# Editing a minibinder against a bacterial DUF1828 domain-containing protein

Target sequence: MICTQLTSLLGLACHPLDDTGNVVMIETPFCFNDGDAMPVFVEHAGEQVRFFDDGAVFLHFRSRGISLSSATHTRFIKTAAQAHGASFTDNGEVEVWSRTDAASEGFSRYLATLMDLARWEIEHTGISSDAALFVEEVAHCLAAWKRGGNLRRNPSVTGITGRVYTLDFDLDGTMVLAVGSHHSATSSALHKLVDIHSLPANAKLKTLVVLDNRQDEQAARRESMVLNGASPVMDMTVLQERAGMNSTMQ

Starting binder: MRRLPRDVLAVVIEAEPRDDGDDRRYIFFVQVLYETRDGKAVWRTRLLVADTSDLDEARRQVEAAL

In silico complex, binder last:
């Protein structure tokens, strides 16, 4: 069984995904810059193995606000894959096929691809500067709203999958997530919130989403309705009012 | 209507139009949280393409494929 071999050799946690044991998920210590894990899925098909991400790369970059809606926008993923003999498929997956007797080389090529993509994100992080500005605005409003409160940054919370998520703030025990109105930001937040709130050990954990409604109120209202299924939501304009930071522009 | 597997804990679905020069399709990013055989919760992701430019019809097609 591939899980037994990998656990004994590498000490990595391995989880069978079906009753046959032909598809497994391996937890790795490797993460993207935001702490998002780089899982390895492995499919054993006769004398071949397939290492694949199950779309995790695609989902990760969407959650960072990078448009992936066209072949031009996804070319960097394909380029990184091709550099290591991997593929970016039409189904949005990064994959490597290898012979079973060369599985370690296939694994290495797959991980090298993911590491190159993590490096690509660092080199192109100018995209994240607008998100960082919004987080800073939320921090200032929270501090003003709850004067004397304990505001900590970047708290870590474990979800039911065992993944560790870094959220934006811990305000007096309430975990705060700053979400732009961009649709991919909502999907990313939902993923984290569902994972976190599904863990019974987190039953008492309180969360708050601060949703940026300043640029498109109608879009933000639609996203708020979806997010409210997983967490209370406060519009940024409401937070600004409570912080006393609104001018005459209301 | 297709039934979700018994070990499914949650489903998150996101849709966006395909920007590849054909406006008759929607791309769906389906994230399924399910319990593995050894009791581990795991996210699986599927990219599904609906053969229509109408979002309500596209959603129905994807739901039928799940």
């Amino acid at each position: 069984m591939i899980c037994t071999q990998l656990t004994s050799l590498l000490g990595l946690a391995c989880h069978p995904l079906d009753d046959t044991g032909n598809v497994v998920m391996i937890e790795t210590p490797f993460c993207f810059n935001d702490g998002d894990a780089m899982p390895v899925f492995v499919e054993h098909a006769g004398e071949q193995v397939r290492f694949f991400d199950d779309g995790a790369v695609f989902l990760h970059f969407r959650s960072r606000g990078i448009s992936l809606s066209s072949a031009t926008h996804t070319r960097f993923i394909k380029t990184a894959a091709q550099a290591h003999g991997a593929s970016f498929t039409d189904n949005g997956e990064v994959e490597v096929w290898s012979r079973t007797d060369a599985a370690s080389e296939g694994f290495s090529r797959y991980l090298a691809t993911l590491m190159d993509l993590a490096r690509w994100e660092i080199e192109h992080t100018g995209i994240s500067s607008d998100a960082a500005l919004f987080v800073e605005e939320v921090a200032h409003c929270l501090a003003a709203w709850k004067r004397g409160g304990n505001l900590r940054r970047n708290p870590s919370v474990t979800g039911i999958t065992g993944r560790v998520y870094t959220l934006d703030f811990d305000l007096d025990g309430t975990m705060v997530l700053a979400v732009g109105s961009h649709h991919s930001a909502t999907s990313s937040a939902l993923h984290k919130l569902v994972d976190i709130h599904s863990l019974p050990a987190n039953a008492k954990l309180k969360t708050l989403v601060v949703l940026d409604n300043r640029q498109d109120e109608q879009a933000a209202r639609r996203e708020s309705m979806v997010l409210n299924g997983a967490s209370p939501v406060m519009d940024m304009t409401v937070l600004q009012e409570r912080a006393g930071m609104n001018s005459t522009m209301q | 209507m297709r039934r979700l597997p018994r070990d499914v804990l949650a489903v998150v679905i996101e849709a966006e139009p395909r920007d590849d020069g054909d406006d008759r399709r929607y791309i769906f990013f389906v994230q399924v949280l399910y319990e593995t055989r050894d009791g581990k919760a795991v996210w699986r992701t599927r990219l599904l393409v609906a053969d229509t430019s109408d979002l309500d019809e596209a959603r129905r097609q994807v739901e039928a494929a799940l």

Every structure and every effect on binding described here is a computed prediction, with nothing measured.

## Arg18Tyr + Tyr34Ile + Lys40Asn

What does Arg18Tyr + Tyr34Ile + Lys40Asn do, with one edit in each of three binder strands?

Predicted binding stays about the same. Tyr18 settles against target Ser69 and Ser70, while Ile34 loses a faint contact with target Leu17. Asn40 gives up the lysine's salt bridge to target Glu27 and its hydrogen bond to the target's Thr161 backbone. Gains and losses may cancel, and the starting binder remains the parent sequence.

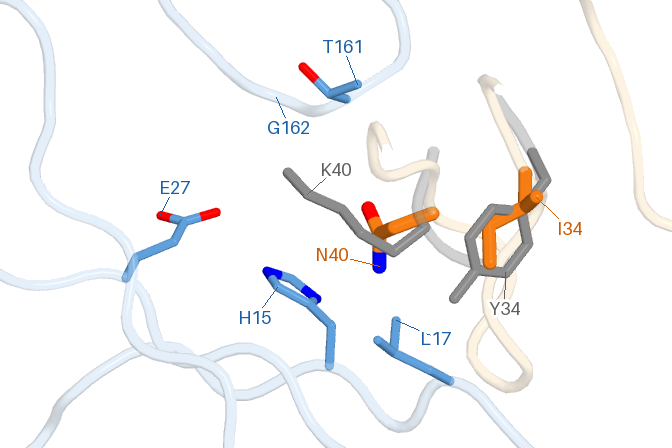
Lys40Asn and Tyr34Ile near target Leu17, Glu27 and Thr161, with old side chains gray, new ones orange and target residues blue. Dashes in these pictures mark polar contacts in a single prediction; the discussion ignores those that don't recur across predictions.

## Ala10Ser

Does Ala10Ser, in the first strand, make a difference?

The predicted effect is neutral, and the edit is dropped. Either residue only grazes target Val194, and the added hydroxyl finds no partner on the target.

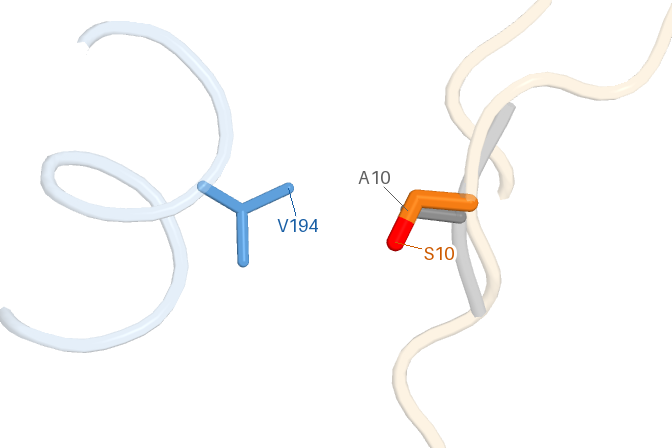
Ala10Ser beside target Val194.

## Arg37Asn

How does the loop edit Arg37Asn fare?

It comes out level in the prediction and is not kept. Arginine hydrogen-bonds to the backbone of target Asp19, whereas asparagine bonds to the target's Asp18 backbone and to Asp19, apparently an even trade.

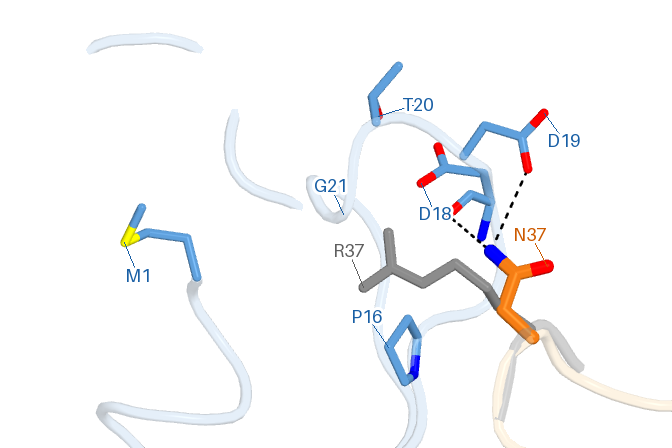
Arg37Asn by target Pro16, Asp18 and Asp19.

## Asp19His

What follows from Asp19His in the binder's first strand?

Predicted binding is essentially unchanged, so the parent sequence stands. The aspartate merely brushes target Ser69 and the histidine makes no lasting contact, so little seems to be at stake.

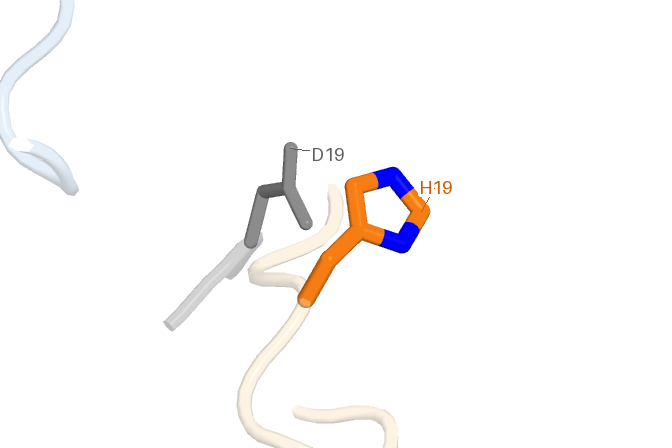
Asp19His, with the old binder laid onto the new pose and no target residue close enough to draw.

## Gln31Phe + Ala41Thr + Leu47Thr

How does Gln31Phe + Ala41Thr + Leu47Thr, in the second and third strands, affect the complex?

It is predicted to destabilize the complex and is discarded. In the parent sequence, Gln31 hydrogen-bonds to target Ser187 and His191, which a phenylalanine side chain cannot do. Ala41 fits against target Ile160 and Thr161, and Leu47 against target Asn91. The design cannot be placed reliably, so its new contacts are unknown.

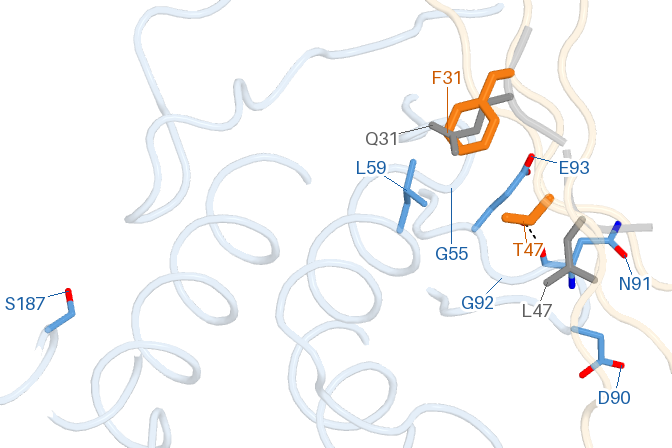
Gln31Phe and Leu47Thr among target Leu59, Asn91 and Ser187.

## Glu16Val + Trp43Tyr + Arg44Ile

What about Glu16Val + Trp43Tyr + Arg44Ile, in the first and third strands?

This design is a poorer predicted binder and is set aside. It removes the charges behind the salt bridges from Glu16 to target Arg62 and from Arg44 to target Asp54. It also replaces the indole that hydrogen-bonds to His191 and Asp195 on a target helix. Any of these losses could matter, and the new pose is too uncertain to interpret.

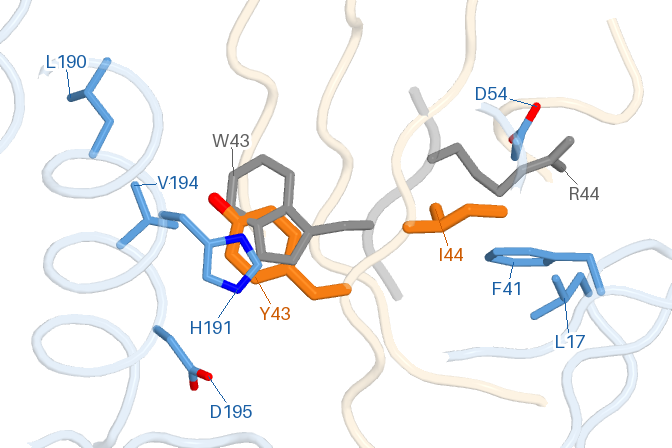
Trp43Tyr and Arg44Ile with target Phe41, Asp54, His191 and Asp195.

## Asp19Arg + Leu33Met + Asp38His

Where does Asp19Arg + Leu33Met + Asp38His land?

It comes out behind in the prediction and is not retained. In the parent sequence, loop residue Asp38 hydrogen-bonds to target His15, while strand residues Asp19 and Leu33 only skim the target. With no dependable pose for the design, the contacts leave the decline unexplained.

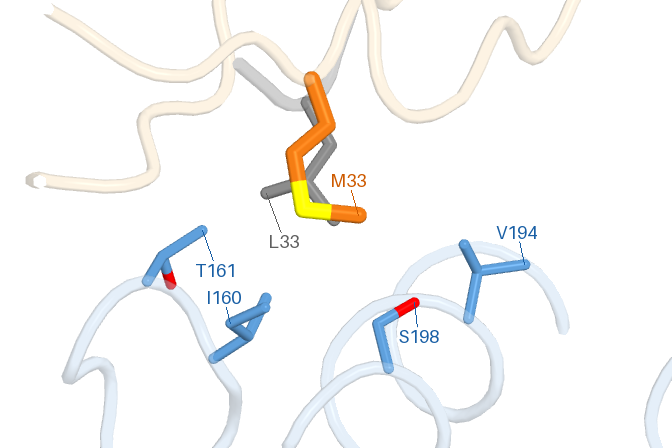
Leu33Met near target Ile160, Thr161, Val194 and Ser198.

## Glu14Phe + Glu16Asp + Leu33Asp

What happens with Glu14Phe + Glu16Asp + Leu33Asp, in the first two strands?

The predicted effect is negative, so the parent sequence stays. Phe14 cannot reproduce the glutamate's salt bridge to target Arg62 or its hydrogen bond to target Ser187, and Asp33 would bring a charge near the target's nonpolar Ile160 and Val194. Both are plausible causes, though no trustworthy pose emerges.

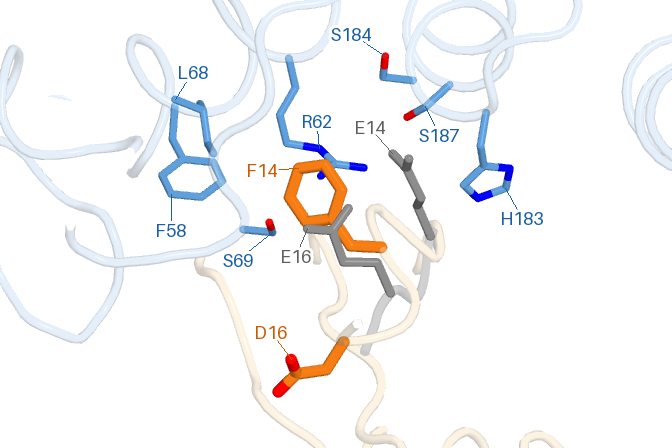
Glu14Phe and Glu16Asp, laid onto the earlier design's pose, near target Arg62, His183 and Ser187.

## Tyr34Thr + Thr36Ile + Arg44Leu

How does Tyr34Thr + Thr36Ile + Arg44Leu, in the second and third strands, compare?

It is predicted to bind far worse and is rejected. Tyr34 and Thr36 touch the target only lightly, but Arg44 lies against target Leu17 and Phe41 and pairs with target Asp54. Leucine offers hydrocarbon without the charge, making it the likeliest culprit, although the edit is not isolated and the pose is unresolved.

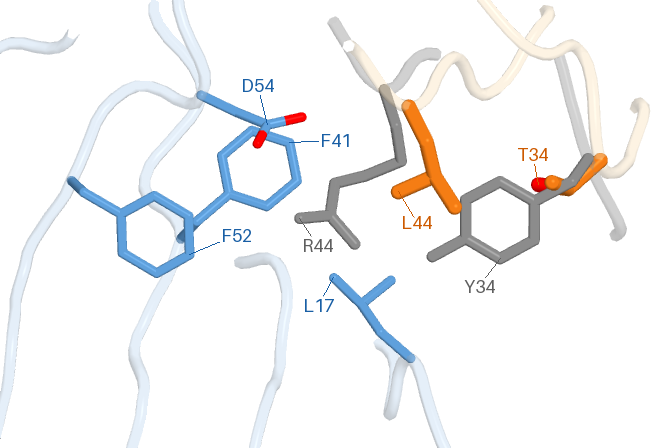
Arg44Leu and Tyr34Thr, laid onto the earlier design's pose, by target Leu17, Phe41 and Asp54.

## Glu14Asp + Leu47Ile

Do the conservative strand edits Glu14Asp + Leu47Ile matter?

Together they are predicted to stabilize the complex, and this design becomes the parent sequence. The shorter Asp14 keeps the salt bridge to target Arg62 and hydrogen-bonds to target His183 in place of Ser187. Ile47 retains the leucine's contact with target Asn91 and also reaches target Phe58 and Gly92. Either edit could account for the gain.

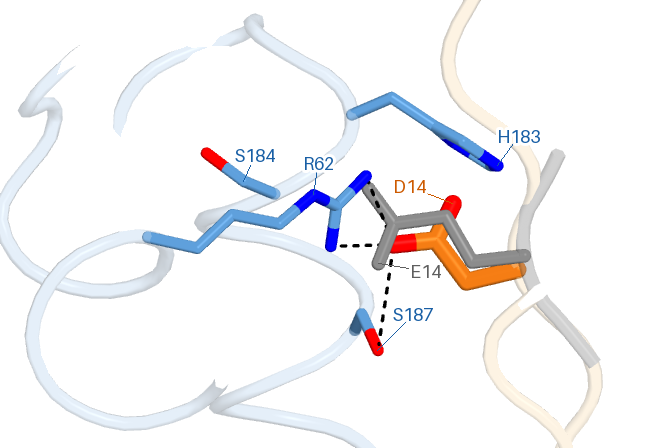
Glu14Asp with target Arg62, His183 and Ser187.

## Arg18Leu + Lys40Gly + Trp43Asn

What comes of Arg18Leu + Lys40Gly + Trp43Asn, in the first and third strands?

The design falls far behind in the prediction and is abandoned. Glycine cannot pair with target Glu27 as Lys40 does, and may loosen the strand. Asparagine is probably too small to cover target His191, Val194 and Asp195 as Trp43 does. No reliable pose is available to check either idea.

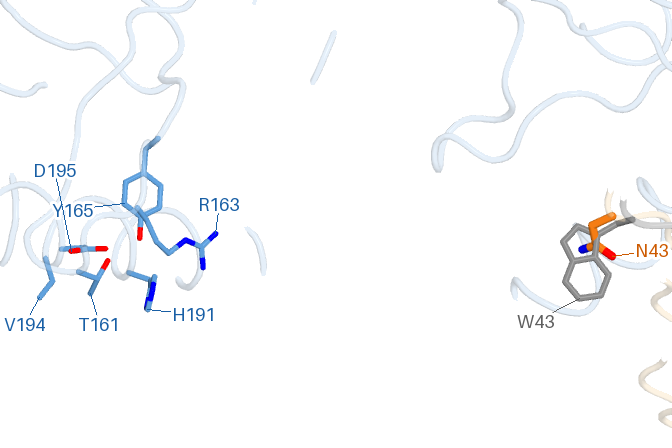
Trp43Asn opposite target His191, Val194 and Asp195.

## Arg18Tyr

What does Arg18Tyr do alone?

It gives a better predicted binder and joins the parent sequence. Arginine hardly reaches target Ser69, whereas the flat ring rests on both Ser69 and Ser70 in that target loop, which probably explains the gain. The first design makes the same contacts with no net benefit, perhaps because of its companion edits or its different parent sequence.

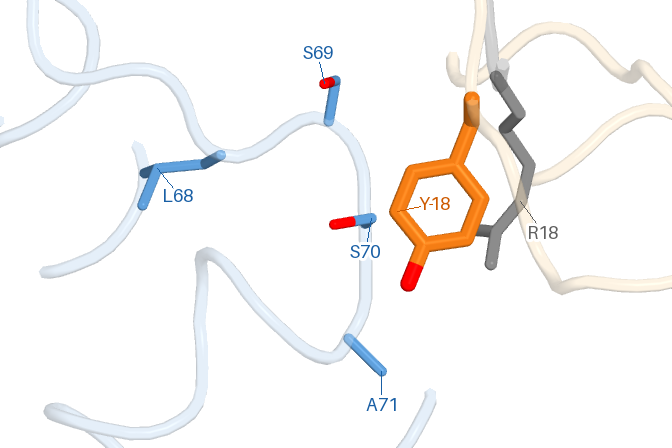
Arg18Tyr alongside target Leu68, Ser69, Ser70 and Ala71.

## Asp19Arg

Does reversing a binder charge with Asp19Arg change anything?

The prediction is about even, and the edit is not adopted. Binder position 19 now forms a backbone-to-backbone hydrogen bond with target Ser69, which persists with either side chain.

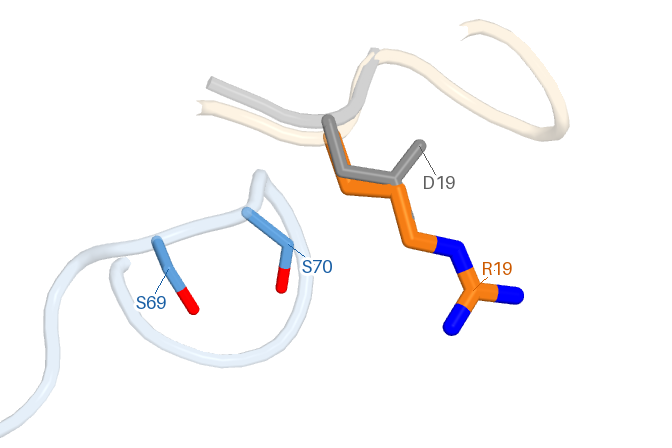
Asp19Arg next to target Ser69 and Ser70.

## Glu16Asp + Asp19Arg + Arg37Pro

How does Glu16Asp + Asp19Arg + Arg37Pro, in the first strand and a loop, turn out?

It is predicted to bind far better, and all three edits enter the parent sequence. Asp16 preserves the salt bridge to target Arg62, and Arg19 the backbone bond to target Ser69. Pro37 trades a salt bridge with target Asp19 for packing along target Leu17, Asp18 and Asp19. Binder Tyr34 now packs against target Leu17 and bonds to its backbone, and binder Asp14 gains a hydrogen bond to target Ser187.

Proline may hold the loop in a shape that fits the target. It is never tested alone, however, so the credit belongs to the combination.

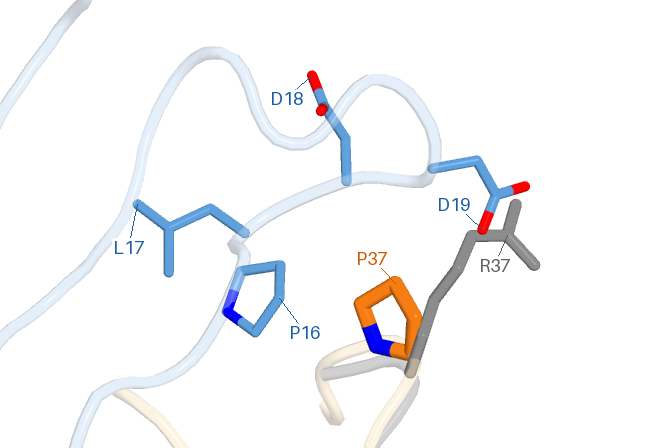
Arg37Pro beside target Pro16, Leu17, Asp18 and Asp19.

## Val12Phe + Tyr34Phe + Thr36Ala

What is the effect of Val12Phe + Tyr34Phe + Thr36Ala, in the first two strands?

Predicted binding holds roughly steady, and the parent sequence is retained. Phe12 extends the valine's contact with target Leu190 to Val194. Phe34 and Ala36 still touch target Leu17, but the tyrosine's hydrogen bond is gone, possibly offsetting the extra packing.

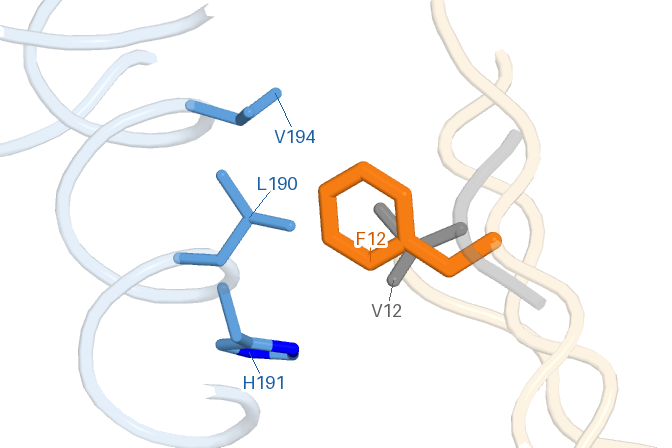
Val12Phe near target Leu190, His191 and Val194.

## Gln31Ser + Tyr34Phe + Thr45Asn

How does Gln31Ser + Tyr34Phe + Thr45Asn, in the second and third strands, perform?

The predicted effect is negative, and the edits are dropped. Ser31 still bonds to target His191 but loses contact with target Leu59, while binder Trp43 loses its own bond to that histidine. Phe34 again forfeits the bond to target Leu17. An added hydrogen bond from Asn45 to the target's Asp54 backbone apparently fails to compensate.

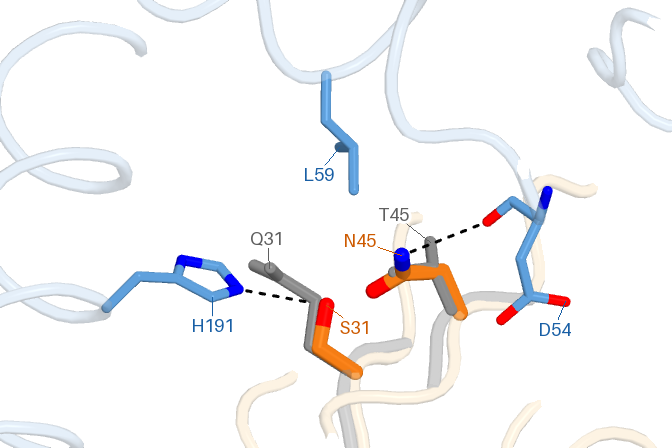
Thr45Asn and Gln31Ser with target Asp54, Leu59 and His191.

## Glu14Asp + Glu16Asp + Arg18Tyr + Asp19Arg + Arg37Pro + Leu47Ile

The best design overall carries these six edits and is predicted to bind far better than the starting binder.

Final sequence: MRRLPRDVLAVVIDADPYRDGDDRRYIFFVQVLYETPDGKAVWRTRILVADTSDLDEARRQVEAAL

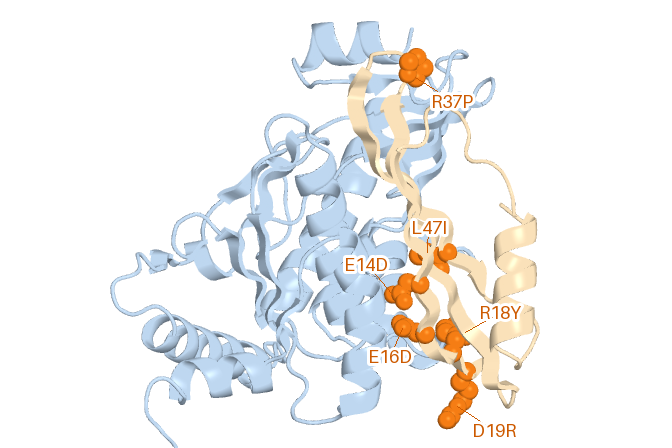
The whole final complex, with the target pale blue, the binder pale orange and side chains that differ from the start as orange spheres.

So what does this target want from a binder?

Along the first strand, the predictions favor acids at positions 14 and 16 facing target Arg62, both aspartate in the best design, and tyrosine at 18 against target Ser69 and Ser70. Proline at 37, against the target's Leu17 loop, and isoleucine at 47, against target Phe58, belong to favorable combinations, though only Tyr18 shows a benefit alone. Positions 10 and 19 tolerate the single edits tried.

The modelled interface also rests on Gln31 spanning target Leu59 and His191, the large hydrogen-bonding ring of Trp43 on the His191 helix, and the long, positive Arg44 at target Asp54. Every design that replaces one of these three is predicted to bind worse, though always alongside other edits. The predictions therefore favor keeping them, and avoiding nonpolar replacements for the charged residues that pair with target Arg62 and Asp54.